# Editing a nanobody against a RidA family protein

The target, a RidA family protein from a Cryomorphaceae bacterium: MTKKLDFPFSDATIVNNVIYVAGQVGNIPGTNELVPGGIKEETKQTMKNIEGVLLALGSSMDKVFKCTCMLSDISEWGQMSEEYIKFFKDGKRPSRSAFAGTGLALGAKVEIECWAIK

The starting nanobody (VHH): QVQLVESGGGLVQAGGSLRLSCAASGFTVRDALMAWYRQAPGKEREWVAAIVGEEGATKYADSVKGRFTISRDNAKNTVYLQMNSLKPEDTAVYYCYVDPDSEYWGQGTQVTVSA

The predicted pose of the binder on its target:
């Protein structure tokens, strides 16, 4: 997404060779509309959006060392995790925290924040 | 190589219909988020419709709901946009979009709706 929407935060910051990717949701690129299809499709798109930010900064999913997964419904943890894990190689999964809250930006089912080495 | 080729644009009178096609290669459309965007002269590119997932879940921009239908033929690896009840404000270049591992856009197809 290249359109600036005047958000009060950056998509990522870099400090001492660490990329801190802001929480991403499963929006259709260039829009504030979430992909249809429920938690699995939202998770897939969220991870692709994170990957897009990392690639634009010269990094990759292989360099991710920590993720935080935020859900609007904890019962969807298993389905979220099934899609999430496909983005990491065996033996290279980052550490992860996951929890649910009462709501997420844009009414999303999932929001994921990842940190990576540059 | 990922490639998207749009076709089906043209000149049509208001109230008419057109069907756009996006032939895809280098990836499987069933496994991807496929979308249509459009860009009118002097305006920013805007999203129109999307289809995603094995079940083919769809979503539409409010300006086209009830008039446009996105669909796909997985055997032909092709995505369609059926545009009915066309209005002059639908005039734009329509682009097919996918992001299998990076963003890809087709060349665009012009749709012109005359009053």

The site has two main parts. A target loop from Ile28 to Gly37 offers the nonpolar Ile28, Pro29, Val35 and Pro36 alongside the acidic Glu33, and a helical stretch presents the charged Glu41, Lys44 and Lys48. Numbering is sequential along each chain, with no antibody scheme.

Structures and outcomes alike are computed rather than measured, with each effect drawn from comparing predicted interfaces. Every trial edits the best design so far, called the baseline.

## Trial 1: Tyrosine 97 to arginine

The variant with tyrosine 97 changed to arginine, in CDR3, is predicted to bind worse. Tyr97 rests against target Pro29, whereas arginine finds no lasting partner. Aromatic rings stack well on proline, which probably explains the loss.

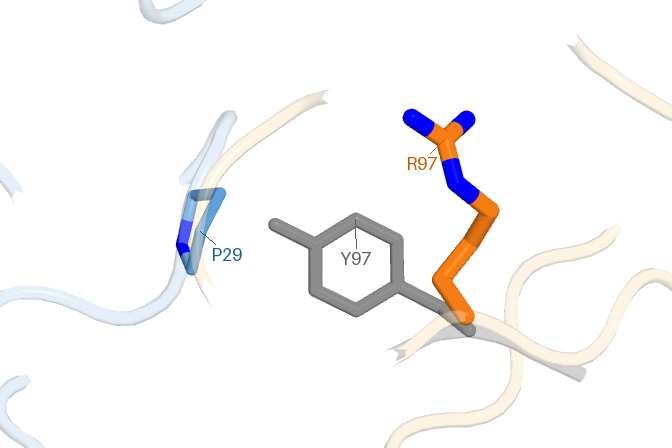
Tyrosine 97 to arginine, with the old side chain gray, the new one orange and target Pro29 blue. In every panel, a dashed line is a polar contact in that particular model; the text follows the consensus of the predictions, so the two can differ.

## Trial 2: Leucine 33 to arginine

If CDR1 takes on leucine 33 to arginine, binding is expected to be severely impaired. Leu33 lies against target Val35, and the variant cannot be placed reliably on the target. A long, charged side chain plausibly suits this nonpolar spot poorly.

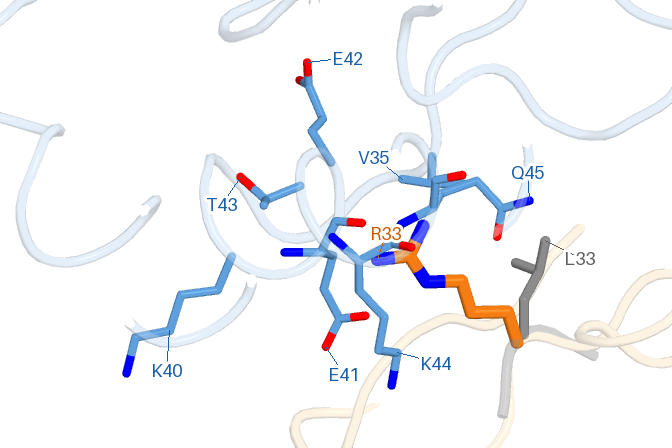
Leucine 33 to arginine, overlaid on the baseline pose near target Val35, Glu41 and Lys44.

## Trial 3: Tyrosine 97 to isoleucine

With tyrosine 97 to isoleucine, predicted binding deteriorates sharply. The ring that meets target Pro29 is gone, and no convincing bound arrangement emerges. Hydrophobicity alone seems insufficient here.

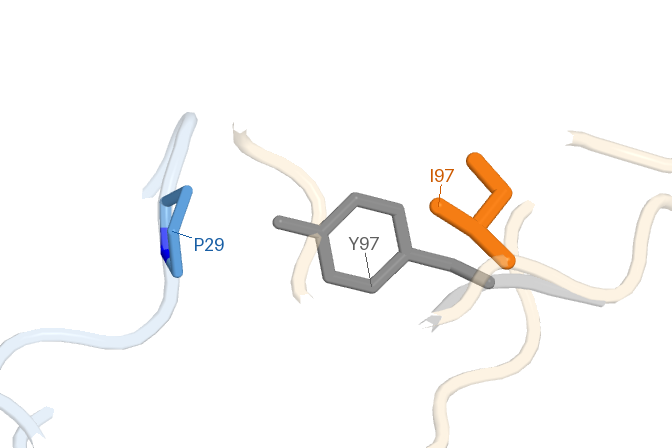
Tyrosine 97 to isoleucine beside target Pro29.

## Trial 4: Glycine 53 to alanine

Glycine 53 to alanine, in CDR2, weakens modelled binding. Both residues only graze target Glu41, so the contacts don't explain it. The loop may need glycine's small size or backbone freedom.

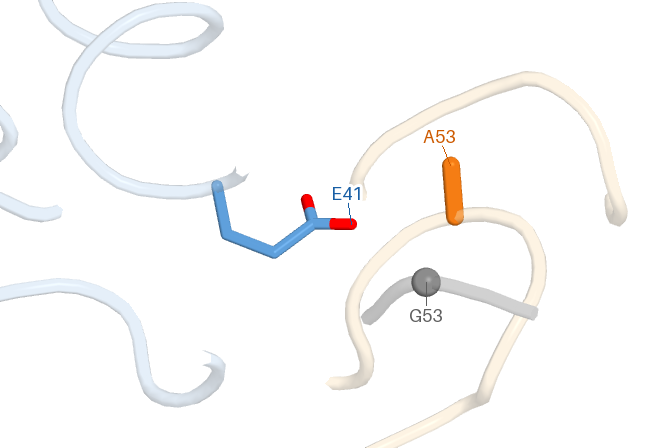
Glycine 53 to alanine beside target Glu41.

## Trial 5: Positions 31, 52 and 59

The variant combining aspartate 31 to glutamate, valine 52 to lysine and lysine 59 to tryptophan is predicted to bind far worse. In the baseline, CDR1's Asp31 makes a backbone hydrogen bond to target Lys44, and CDR2's Val52 sits against target Pro36 and Glu41. Lys59, also in CDR2, forms a salt bridge with target Glu33, hydrogen-bonds to the Leu34 backbone and touches Pro36. The variant has no dependable pose, and no single edit can be blamed.

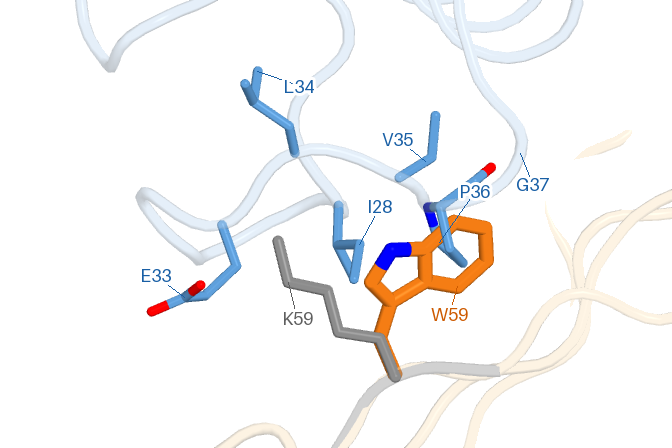
Lysine 59 to tryptophan, overlaid on the baseline pose near target Glu33, Leu34 and Pro36.

## Trial 6: Tyrosine 97 to leucine

If the binder takes on tyrosine 97 to leucine, its predicted engagement is greatly impaired. As with isoleucine, its placement becomes uncertain, adding to the case that target Pro29 prefers tyrosine's flat ring.

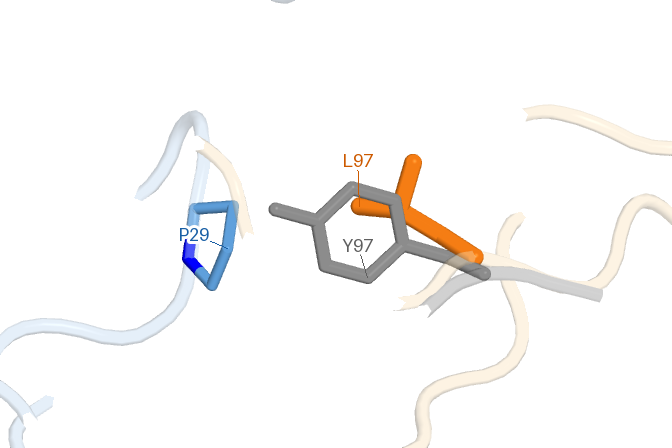
Tyrosine 97 to leucine beside target Pro29.

## Trial 7: Alanine 50 to valine

With alanine 50 to valine, in CDR2, computed binding improves. Alanine hardly reaches target Ile28, while valine nestles against both Ile28 and Pro36. The added nonpolar contact apparently outweighs binder Leu33 losing touch with target Val35. This becomes the baseline.

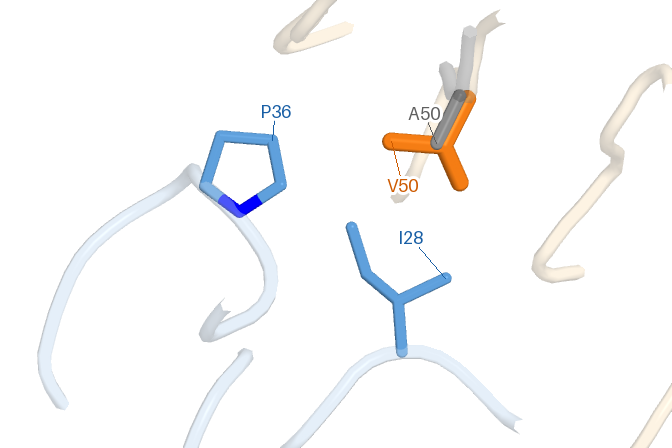
Alanine 50 to valine with target Ile28 and Pro36.

## Trial 8: Positions 50, 57 and 101

Together, valine 50 to phenylalanine, alanine 57 to valine and aspartate 101 to tyrosine greatly weaken predicted binding. Beforehand, Val50 and Ala57 in CDR2 both meet target Pro36, while Asp101 in CDR3 skims target Lys48 and Glu51. Afterwards there is no trustworthy pose. Crowding around Pro36 is possible, but the edits cannot be separated.

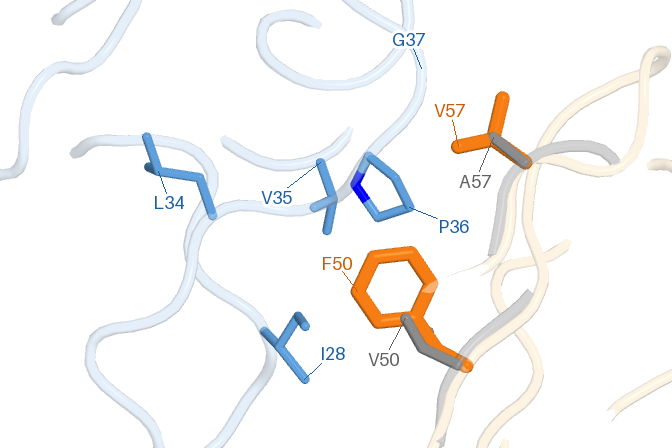
Valine 50 to phenylalanine and alanine 57 to valine, overlaid on the baseline pose near target Ile28 and Pro36.

## Trial 9: Glycine 53 to lysine

The glycine 53 to lysine variant is predicted to bind much worse. Where glycine brushes target Glu41, lysine presses against target Lys44, bringing like charges together. Binder Leu33 regains target Val35, but repulsion, perhaps alongside lost backbone freedom, seems to dominate.

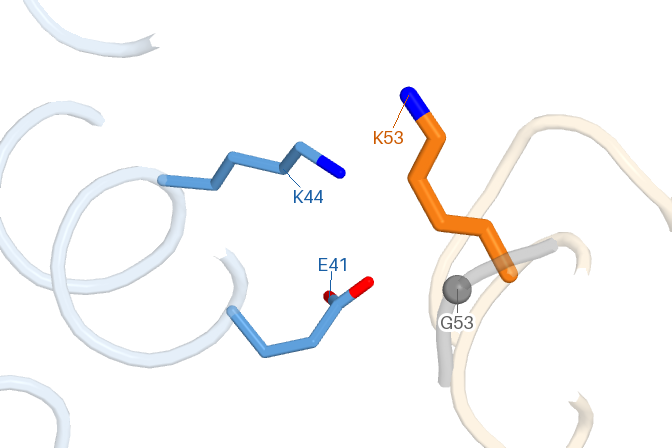
Glycine 53 to lysine with target Glu41 and Lys44.

## Trial 10: Lysine 59 to threonine

If the binder takes on lysine 59 to threonine, engagement is expected to suffer badly. Threonine still touches target Pro36 but loses the Glu33 salt bridge and the Leu34 backbone hydrogen bond, presumably because it is short and uncharged. A baseline salt bridge between binder Asp99 and target Lys48 also disappears.

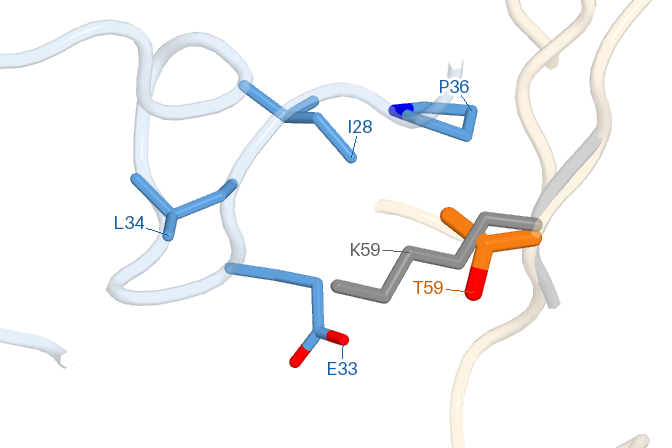
Lysine 59 to threonine with target Ile28, Glu33, Leu34 and Pro36.

## Trial 11: Valine 50 to proline

With valine 50 to proline, modelled binding deteriorates steeply. Proline still meets target Ile28 and Pro36, and binder Leu33 recovers target Val35, so the contacts offer no explanation. Proline lacks a backbone NH and may disturb the strand leading into the CDR2 loop.

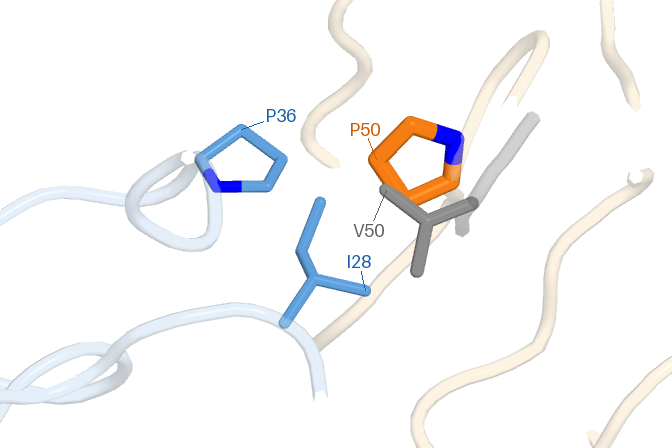
Valine 50 to proline with target Ile28 and Pro36.

## Trial 12: Alanine 57 to serine

Alanine 57 to serine leaves predicted binding about as it is. Either small residue fits against target Pro36, and the hydroxyl appears to add nothing. The baseline keeps alanine.

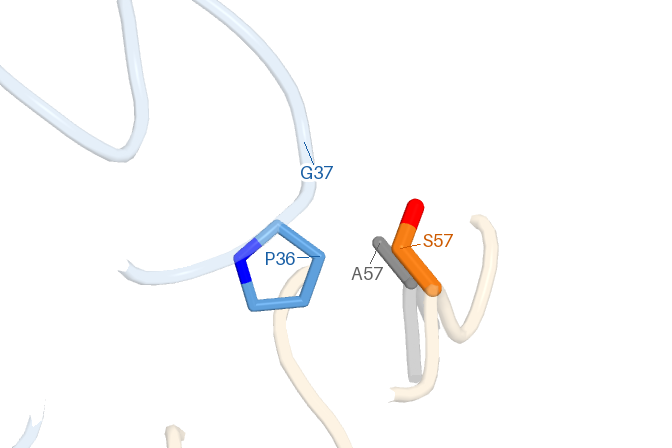
Alanine 57 to serine with target Pro36 and Gly37.

## Trial 13: Lysine 59 to tyrosine

The lysine 59 to tyrosine variant is predicted to bind far worse. It lacks the amine suited to target Glu33 and the Leu34 backbone, and settles into no clear pose. Together with threonine, this suggests that lysine's charge and reach matter.

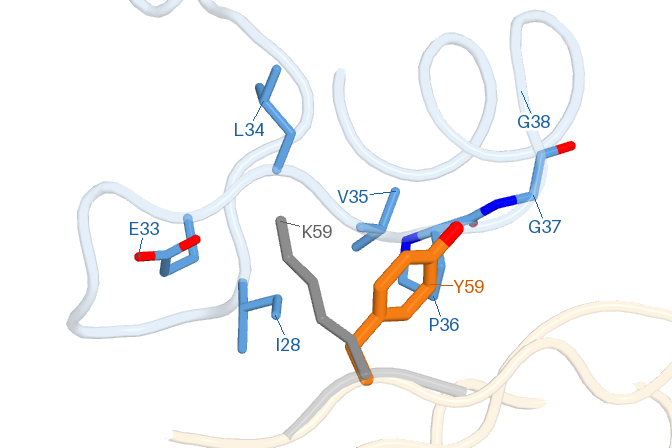
Lysine 59 to tyrosine, overlaid on the baseline pose near target Glu33, Leu34 and Pro36.

## Trial 14: Aspartate 99 to asparagine

If CDR3 takes on aspartate 99 to asparagine, predicted engagement is enhanced. The salt bridge to target Lys48 gives way to a backbone hydrogen bond with the same residue. That trade doesn't obviously explain a gain, though a neutral amide may cost less to pull out of water. Asn99 joins Val50 in the baseline.

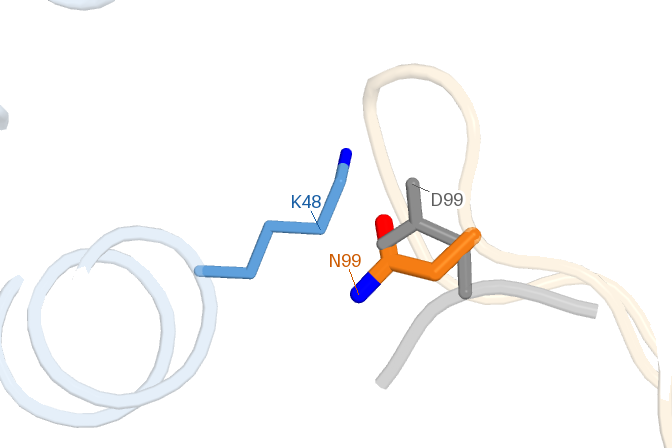
Aspartate 99 to asparagine beside target Lys48.

## Trial 15: Threonine 58 to isoleucine

With threonine 58 to isoleucine, in CDR2, computed binding is essentially unchanged. Both residues make only glancing contact with target Pro36, so extra hydrophobicity probably has little to act on. Threonine stays.

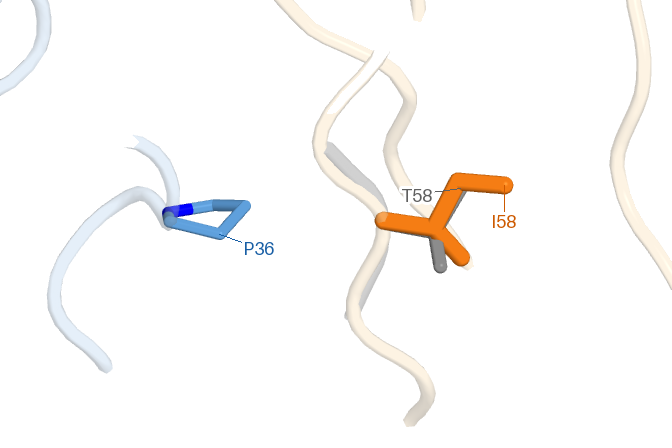
Threonine 58 to isoleucine near target Pro36.

## Trial 16: Positions 34, 50 and 52

Changing methionine 34, valine 50 and valine 52 all to alanine strengthens predicted binding. Position 34, in CDR1, has no consistent target contact either way. Ala50 keeps target Ile28 but gives up Pro36, while Ala52 retains target Pro36 and Glu41. Elsewhere, binder Gly53 gains a backbone hydrogen bond to target Glu41, and framework Arg45 meets target Met1.

Smaller side chains may let CDR2 settle closer, but no edit can be credited alone. All three enter the baseline, undoing the earlier edit at position 50.

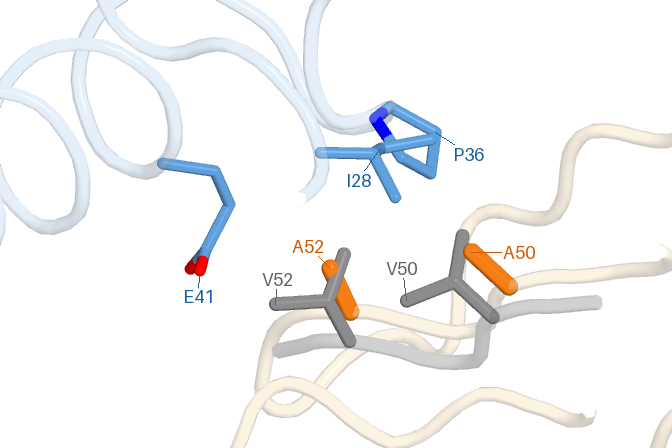
Valine 52 to alanine and valine 50 to alanine with target Ile28, Pro36 and Glu41.

## Trial 17: Positions 50, 97 and 99

The variant with alanine 50 to aspartate, tyrosine 97 to tryptophan and asparagine 99 to histidine is predicted to bind much worse. The old residues contact target Ile28, Pro29 and Lys48 respectively, and the new set yields no credible complex. A charge beside Ile28 or the bulkier rings could be responsible.

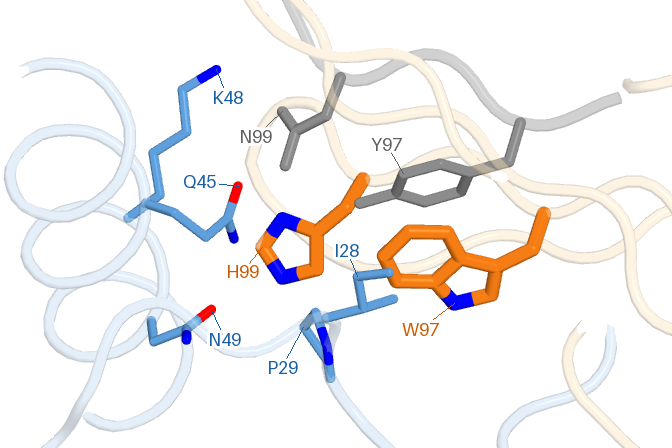
Asparagine 99 to histidine and tyrosine 97 to tryptophan near target Pro29, Gln45 and Lys48.

## What this target wants

The best design overall comes from trial 16: QVQLVESGGGLVQAGGSLRLSCAASGFTVRDALAAWYRQAPGKEREWVAAIAGEEGATKYADSVKGRFTISRDNAKNTVYLQMNSLKPEDTAVYYCYVNPDSEYWGQGTQVTVSA

It carries methionine 34 to alanine, valine 52 to alanine and aspartate 99 to asparagine. It is predicted to bind far better than the start, with a confidently modelled interface.

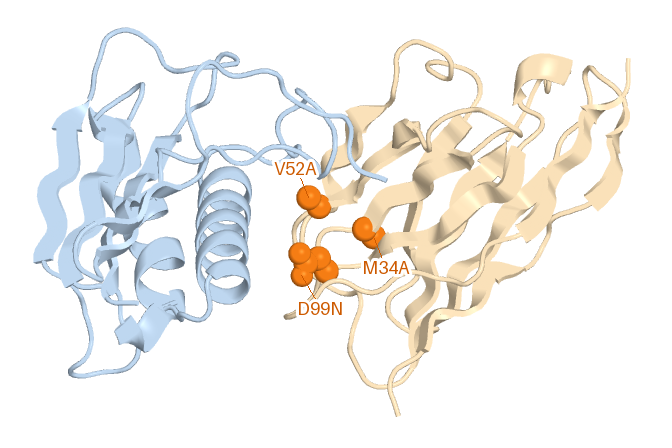
The final complex, with the target pale blue, the binder pale orange and side chains that differ from the start as orange spheres.

Along the target loop, the predictions favor binder Tyr97 against Pro29, Lys59 reaching Glu33 and the Leu34 backbone, and nonpolar Leu33 beside Val35. Framework residues, none of them edited, add support: Trp47 covers target Ile28, Thr31 and Glu33, while Tyr37 hydrogen-bonds to the Pro29 backbone and joins Arg45 and Trp105 around target Met1.

Facing target Ile28, Pro36 and Glu41, they favor a compact CDR2: alanine or valine at 50 depending on context, alanine at 52 (tested only in combination), glycine at 53, and alanine or serine at 57. The helix's charged residues are held through backbone hydrogen bonds from binder Asp31, Gly53, Asn99 and Pro100, with neutral asparagine preferred over aspartate at 99.

In the binder, the predictions argue against aliphatic residues or arginine at 97, giving up Lys59, positive charge at 33 or 53, and proline at 50. Bulky or charged residues at 50 and 52 also look risky, though that evidence comes only from combined edits.